The target is a methyltransferase FkbM domain-containing protein from Candidatus Shapirobacteria, and the sequence used may represent one domain of it. The site comprises the C-terminal helix and neighbouring strands and loops. The binder is a 65-residue, four-helix minibinder.

Target sequence: MGLVKLVKTKLQNGMDFWYRDDDKYIGERIALQKYEEYESELILRNVNINSVVVDVGANIGYYTLLLAKVCKKVYAFEPDFDCFKILLKNIAENKLQNVVAINKAVSDKKEVRAMIKDKSNLGNSRLDVRCQISDIRKIETVKLDDEIREKVDLIKIDVQGWEPKVIMGAKKMIKKYKPILFLEFNGDYKMILFLKKYYNNIFMIDYWFYILKKDINIDRKTGYADLFLTNKNINIWERYKNLQWKKVIKTILRY

Starting binder sequence: DKAIVQRFLDSFGLSEGELRDYVRALRRDPDAAVAALFEANGIDNQDAVNDVAALAEEVREEMRQ

Modelled complex:
């Protein structure tokens, strides 16, 4: 068993944040403050001190810590024990009292499954029962509907293709509370059909122009898209991206 | 510049032929052209329309010398 060597940095809100010194995909980008700037702003602007939020696939706690600072309560689910230990350290070092951290995966049923460990990118670990090699770890799964018995205002889902299973395990809270959802669509049209029953607005995020596009055709062959689902009125526009727009306008006007 | 044009076309669902028509509309009336483009793409944000249209007007004035 190797010890993880941890280093400290600051999040954009000033909180201390610990990550592995060999983490080149998530931890290092967070330390440079180049990690998911638009996504985190979008999520944070849609919660408040009365919000109960769920961080599915919390990893080492980037969103958990940001959300815990501004919300009533955060439920954080992370099945990878190496990530979960770092998540717990980040919670404890910041003296957060409003986080319920759970070392389980979220799915459509309670069971024990195999998980493939991605040693080079902790955020890329995923559920798979086909691999029986030494990099496999056993984890428990749970349903959100069984774990949480209160109104939920927002669910962030980052589980690398397991999103439909997470949604199916949260059908009751989705029907009843219609929490804001942030998740990746990766071709599961049945999930979209279900969600359209409960959400008036399914926004696709355009990362080139930092703008939300209301769903006009989710079933196009684009590979995947990050989706923001809400029945609330959202009005977010990031003026700091105007330099990109000015360059685009200059280019097309000369065309 | 070719990459910038292609990204614009992809993001707003335009062909190259449609781009020429859009550029003419943008030169004639930036507010209307930006509002129409955003509406066609499900972008319901008047602040964004106003800001992008103002940039288009600024660039249009710069091009006149």
């Amino acid at each position: 068993m190797g010890l993880v060597k941890l280093v400290k940095t600051k999040l954009q809100n000033g909180m201390d944040f610990w990550y592995r010194d060999d983490d080149k995909y998530i931890g290092e980008r967070i330390a440079l403050q180049k990690y998911e700037e638009y996504e985190s702003e979008l999520i944070l602007r849609n919660v408040n001190i009365n919000s109960v939020v769920v961080d599915v696939g919390a990893n080492i706690g980037y969103y958990t810590l940001l959300l815990a600072k501004v919300c009533k309560k955060v439920y954080a689910f992370e099945p990878d024990f190496d990530c979960f230990k770092i998540l717990l350290k980040n919670i404890a070092e910041n003296k957060l009292q409003n986080v319920v951290a759970i070392n389980k995966a979220v799915s459509d049923k309670k069971e024990v499954r195999a998980m493939i460990k991605d040693k080079s990118n902790l955020g890329n670990s995923r559920l798979d029962v086909r691999c029986q090699i030494s990099d496999i770890r056993k984890i428990e799964t749970v349903k959100l509907d069984d774990e949480i018995r209160e109104k939920v205002d927002l669910i962030k889902i980052d589980v690398q293709g397991w999103e439909p299973k997470v949604i199916m395990g949260a059908k009751k809270m989705i029907k009843k509370y219609k929490p804001i959802l942030f998740l990746e669509f990766n071709g599961d049209y049945k999930m979209i059909l279900f969600l359209k029953k409960y959400y008036n607005n399914i926004f696709m995020i355009d990362y080139w122009f930092y703008i939300l596009k209301k769903d006009i055709n989710i079933d196009r062959k684009t590979g995947y898209a990050d989706l923001f689902l809400t029945n609330k009125n959202i009005n977010i526009w990031e003026r700091y991206k105007n330099l990109q727009w000015k360059k685009v306008i200059k280019t097309i006007l000369r065309y | 510049d070719k990459a910038i044009v292609q990204r614009f076309l992809d993001s707003f669902g335009l062909s190259e032929g449609e781009l020429r028509d859009y550029v003419r509309a943008l030169r004639r009336d930036p507010d209307a052209a930006v509002a129409a483009l955003f509406e066609a793409n499900g972008i319901d944000n008047q602040d964004a329309v106003n800001d992008v249209a103002a940039l288009a007007e600024e660039v249009r004035e710069e091009m006149r010398q």

All structures and binding effects described here are computed, not measured in the laboratory. Residues numbered up to 65 belong to the binder, and those above 200 to the target. Each trial mutates the template, meaning the best design so far, and is compared with it.

Trial 1 tests L19N. Leu19, in the binder's second helix, packs against target Ile252 and Tyr255. The predicted interface is far worse than the template's. No reliable bound arrangement emerges, plausibly because a polar amide is a poor substitute for leucine against these largely nonpolar side chains.

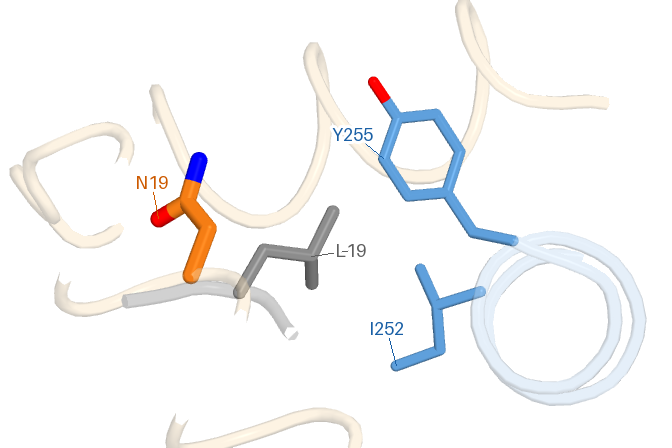
L19N laid onto the template's pose beside Ile252 and Tyr255, with the old side chain gray, the new one orange and target residues blue. In every panel, a dashed line is a polar contact in that particular model; only those that persist from model to model count as bonds in the text.

Trial 2 tests F8Y/V23K. Phe8 in helix 1 contacts Phe209, Val248 and Ile252, while Val23 in helix 2 contacts Ile252 and Leu253. The variant is predicted to underperform the template. Its placement is uncertain. Both mutations bring polar groups to a hydrophobic surface, and either could be responsible.

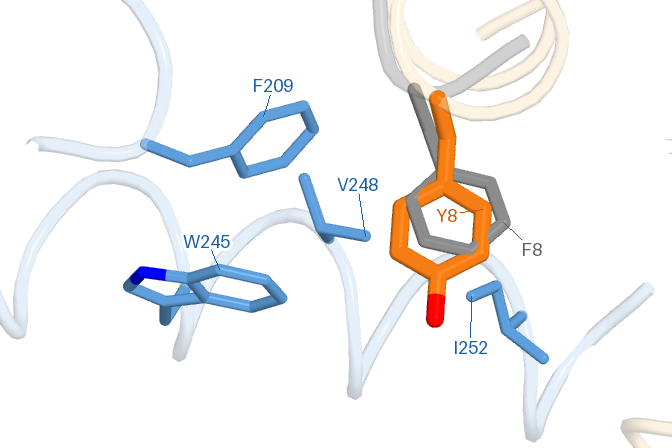
F8Y with target Phe209, Trp245, Val248 and Ile252.

Trial 3 tests F38E/L55V. Phe38 in helix 3 lies against Ile211 and Trp245, and Leu55 in helix 4 against Asn242, Trp245 and Lys246. Predicted binding moves sharply downward, and no dependable complex is obtained. Burying a carboxylate and shortening a leucine could each spoil the packing around Trp245.

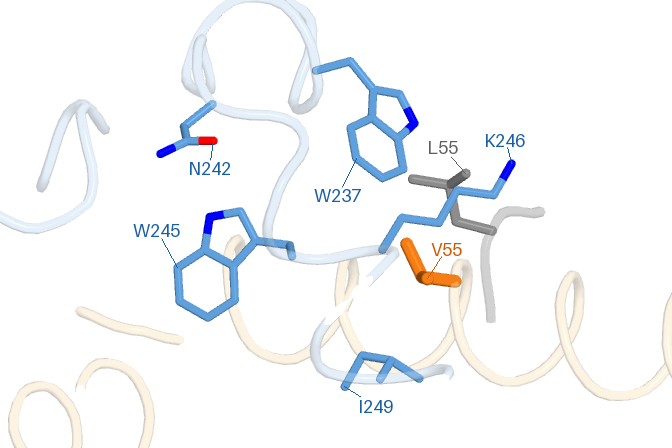
L55V with target Asn242, Trp245, Lys246 and Ile249.

Trial 4 tests L26F/N41Q. Leu26 in helix 2 contacts Leu253, and Asn41 in helix 3 only grazes Lys213 and Lys214. The variant is predicted to be strongly affinity-lowering. Its pose is unresolved, so contacts offer no explanation, although the larger ring may crowd Leu253.

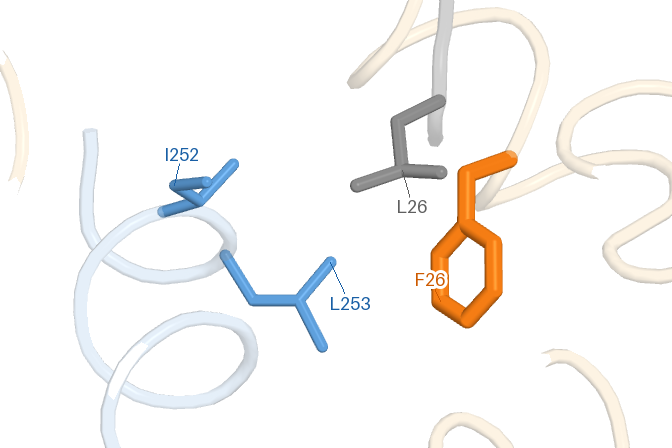
L26F with target Ile252 and Leu253.

Trial 5 tests I43V/V59Y. Loop residue Ile43 rests on Ile211 and Lys213, and Val59 in helix 4 on Lys246, Ile249, Lys250 and Leu253. With these mutations, affinity is expected to rise. Val43 keeps both partners, while Tyr59 contacts just Lys250 and Leu253. Leu26 gains contact with Ile252 and Val52 with Ile249, although Ala56 leaves Ile249 and the Glu62–Lys246 salt bridge is lost. An aromatic face may suit the aliphatic stem of Lys250, but neither mutation is isolated. Both enter the template.

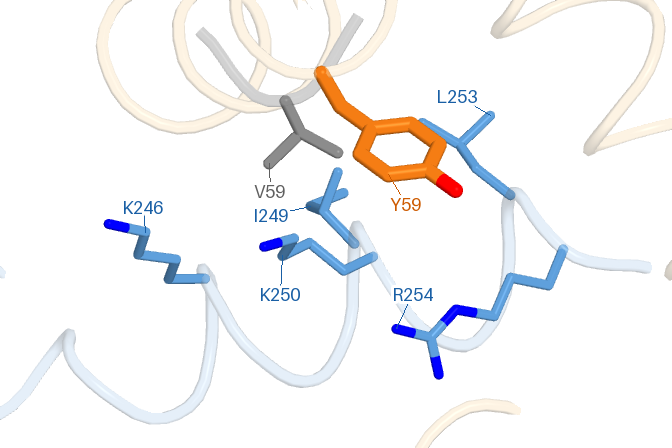
V59Y with target Lys246, Ile249, Lys250 and Leu253.

Trial 6 tests F12L/L19M. Phe12 in helix 1 sits against Phe209, Ile211 and Trp245, and Leu19 against Ile252 and Tyr255. The modelled interface is much poorer than the template's, with no trustworthy pose. Both replacements are hydrophobic, which suggests that shape also matters at one or both positions.

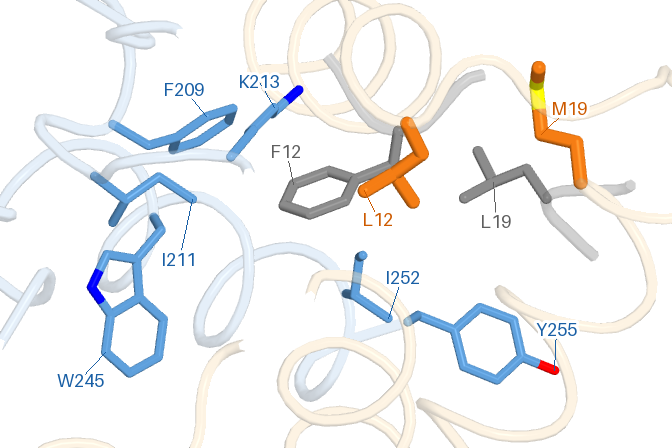
F12L/L19M with target Phe209, Ile211, Trp245, Ile252 and Tyr255.

Trial 7 tests N45S/Y59V. Loop residue Asn45 lightly brushes Ile236, and Tyr59 contacts Lys250 and Leu253. This binder is predicted to fall short of the template. Ser45 hydrogen-bonds to Asn235. Val59 recovers its original partners, and the Ala56 contact and Glu62 salt bridge return, while Val52 loses Ile249. The result agrees with a preference for tyrosine at 59, though N45S could also contribute.

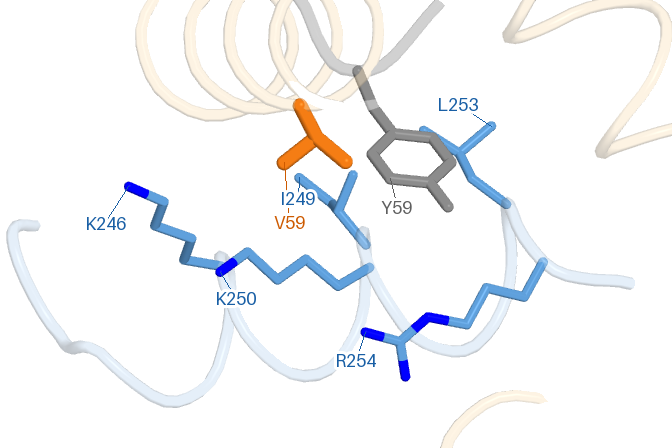
Y59V with target Lys246, Ile249, Lys250 and Leu253.

Trial 8 tests V52I/R64K, both in helix 4. Val52 packs against Trp245 and Ile249, whereas Arg64 has no persistent target contact. Predicted binding shows essentially no shift. Ile52 additionally reaches Trp237, and Lys64 stays clear of the target. Position 52 appears to accommodate an extra methylene without evident benefit. The template is unchanged.

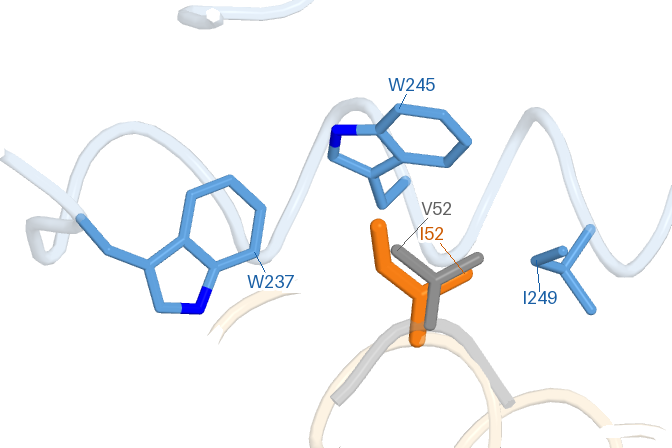
V52I with target Trp237, Trp245 and Ile249.

Trial 9 tests A48L/L55Y, also in helix 4. In the template, Ala48 makes no lasting target contact, and Leu55 touches Trp245, Lys246 and Ile249. The variant is computed to be affinity-enhancing. Leu48 reaches Trp245, and Tyr55 keeps the leucine's partners while hydrogen-bonding to Asn242. Asn45 now packs on Glu238 and hydrogen-bonds to its backbone, while Asp47 comes close to that residue's like charge. Fuller coverage of Trp245 may explain the gain, with the credit undivided. Both mutations are carried forward.

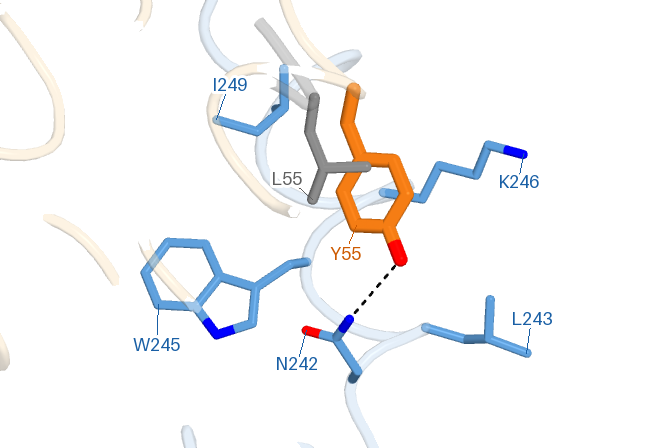
L55Y with target Asn242, Trp245, Lys246 and Ile249.

Trial 10 tests R7L. Arg7 in helix 1 lies on Trp208. Should the binder carry this mutation, its predicted affinity falls. Leu7 still touches Trp208, and the distant Tyr55–Asn242 hydrogen bond disappears. Arginine may offer the indole a cation–π interaction that leucine cannot, although the contacts do not establish this.

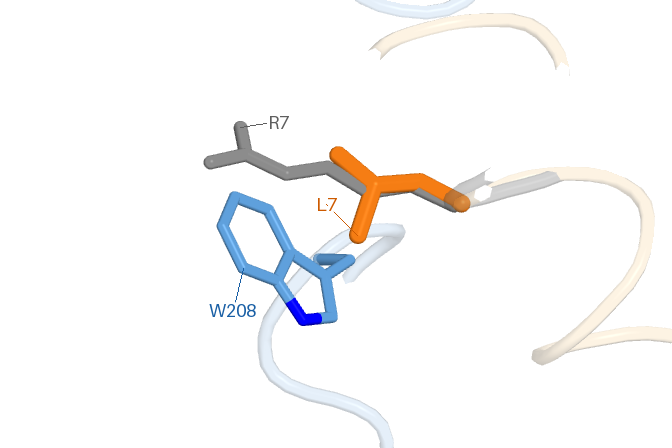
R7L with target Trp208.

Trial 11 tests D44E/V52A. Loop residue Asp44 has marginal contact with Ile236, and Val52 packs against Trp245 and Ile249. The computed interface is far weaker than the template's. Glu44 forms a salt bridge with Lys214, and Ala52 contacts Trp245, including through a backbone hydrogen bond, but loses Ile249. Contacts shift widely: Tyr22 gains Ile252 and Val34 gains Trp245, while Ile4 loses Thr251, Val23 loses Leu253 and Val43 loses Lys213. Alanine may underfill a space that valine and isoleucine occupy, though D44E cannot be excluded as a cause.

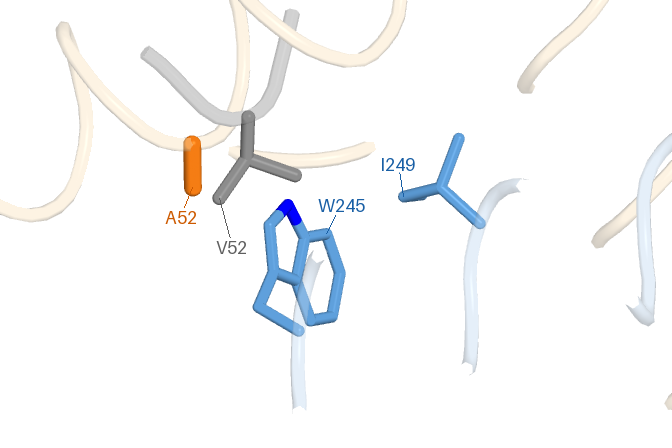
V52A with target Trp245 and Ile249.

Trial 12 tests F12W/Y55Q. Phe12 contacts Phe209, Ile211 and Trp245. Tyr55 packs against Trp245, Lys246 and Ile249 and hydrogen-bonds to Asn242. The variant is predicted to trail the template by a wide margin. Trp12 keeps the same partners, but Gln55 makes only a hydrogen bond to the Lys246 backbone. Phe8 loses Phe209, Val43 loses Ile211 and Asn45 loses Ile236, while Ala56 regains Ile249. Lost packing at 55 and crowding by the indole at 12 are both plausible causes.

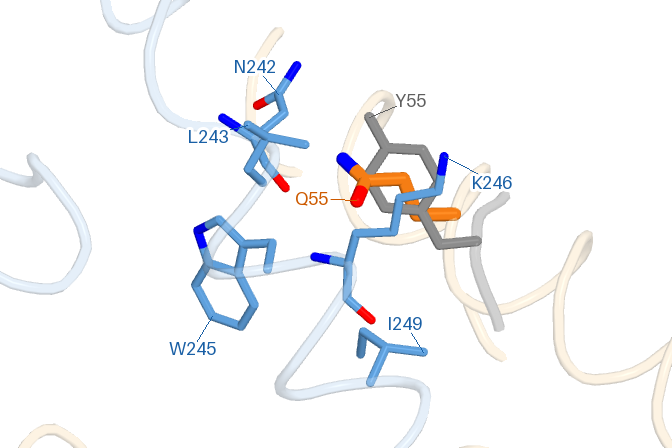
Y55Q with target Asn242, Trp245, Lys246 and Ile249.

Trial 13 tests D47I. Asp47 in helix 4 touches Glu238 and Arg239, with its negative charge near that of Glu238. Predicted binding moves upward. Ile47 packs against both residues, probably benefiting from the removal of charge repulsion. The gain comes despite loss of the Phe8–Val248 and Leu48–Trp245 contacts and the Tyr55–Asn242 hydrogen bond, suggesting that none is essential. D47I joins the template.

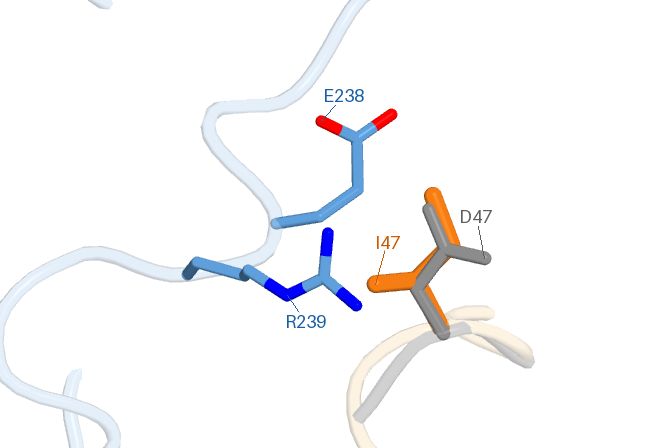
D47I with target Glu238 and Arg239.

Trial 14 tests D1A/R7F. The N-terminal Asp1 skims Thr251, and Arg7 lies on Trp208. The variant is modelled as severely affinity-lowering, and it cannot be placed with confidence. As with R7L, a hydrophobic side chain may fail to replace arginine, although D1A could share the blame.

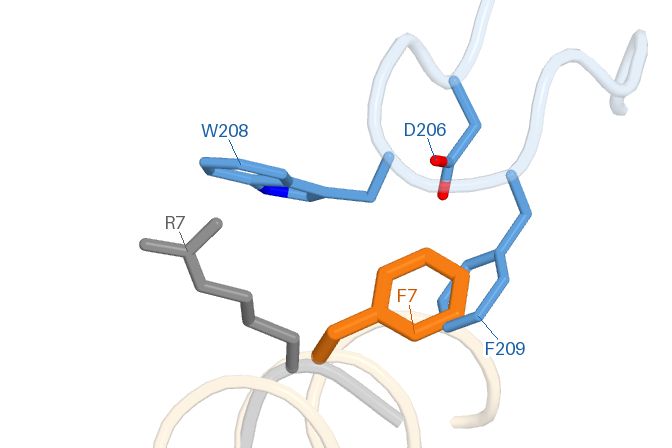
R7F laid onto the template's pose beside target Asp206, Trp208 and Phe209.

Trial 15 tests R27Y. Arg27 in helix 2 hydrogen-bonds to the backbone of Leu253. With tyrosine here, affinity is expected to hold roughly steady. Tyr27 preserves that bond and adds packing against Leu253, while Leu26 loses Ile252, and these changes may offset one another. The template is retained.

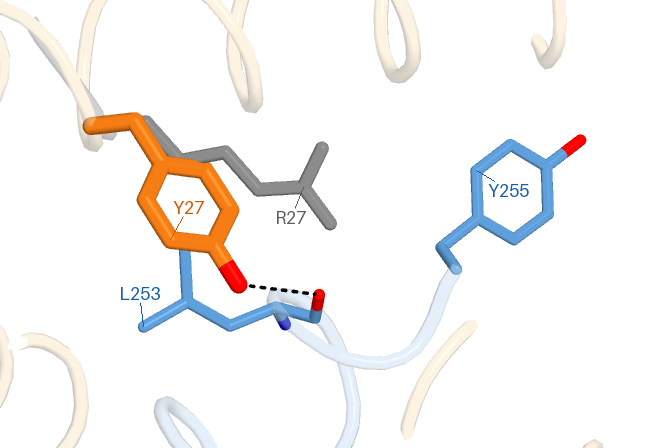
R27Y with target Leu253 and Tyr255.

The best design is the template from trial 13, carrying I43V/D47I/A48L/L55Y/V59Y. Its interface is modelled with confidence, and it is predicted to bind far better than the starting design.

Final binder sequence: DKAIVQRFLDSFGLSEGELRDYVRALRRDPDAAVAALFEANGVDNQILVNDVAAYAEEYREEMRQ

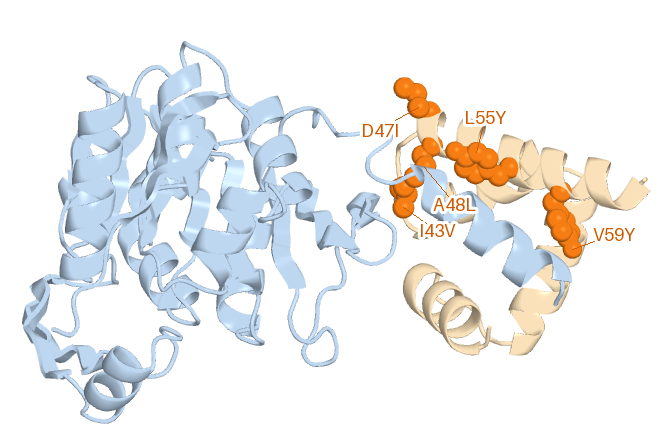
The final complex, with the target pale blue, the binder pale orange and side chains that differ from the start shown as orange spheres.

Overall, the predictions favor closely fitted hydrophobic coverage of target Phe209, Ile211, Trp245, Ile249, Ile252, Leu253 and Tyr255. The binder supplies this through phenylalanines at 8, 12 and 38, leucines at 19 and 26, valine at 23, and valine or isoleucine at 52. Tyrosines at 55 and 59 appear to suit the lysine-bearing target helix, and they are favored alongside Leu48 and Val43, respectively. Single mutations support leucine over asparagine at 19, arginine over leucine at 7 against Trp208, and isoleucine over aspartate at 47 beside Glu238. Position 27 accepts arginine or tyrosine. Polar contacts from Ser11 to Asp206 and Lys213, Gly42 to Lys214, and Asp51 to Arg239 and Asn242 complete the interface, though these positions are not varied.

The predictions disfavor polar or charged groups on the hydrophobic patch, a negative charge beside Glu238, smaller side chains at 52 or 55, and changes of size at 12 or 26. Much of this evidence comes from paired mutations, so it applies more securely to the combinations than to any one position.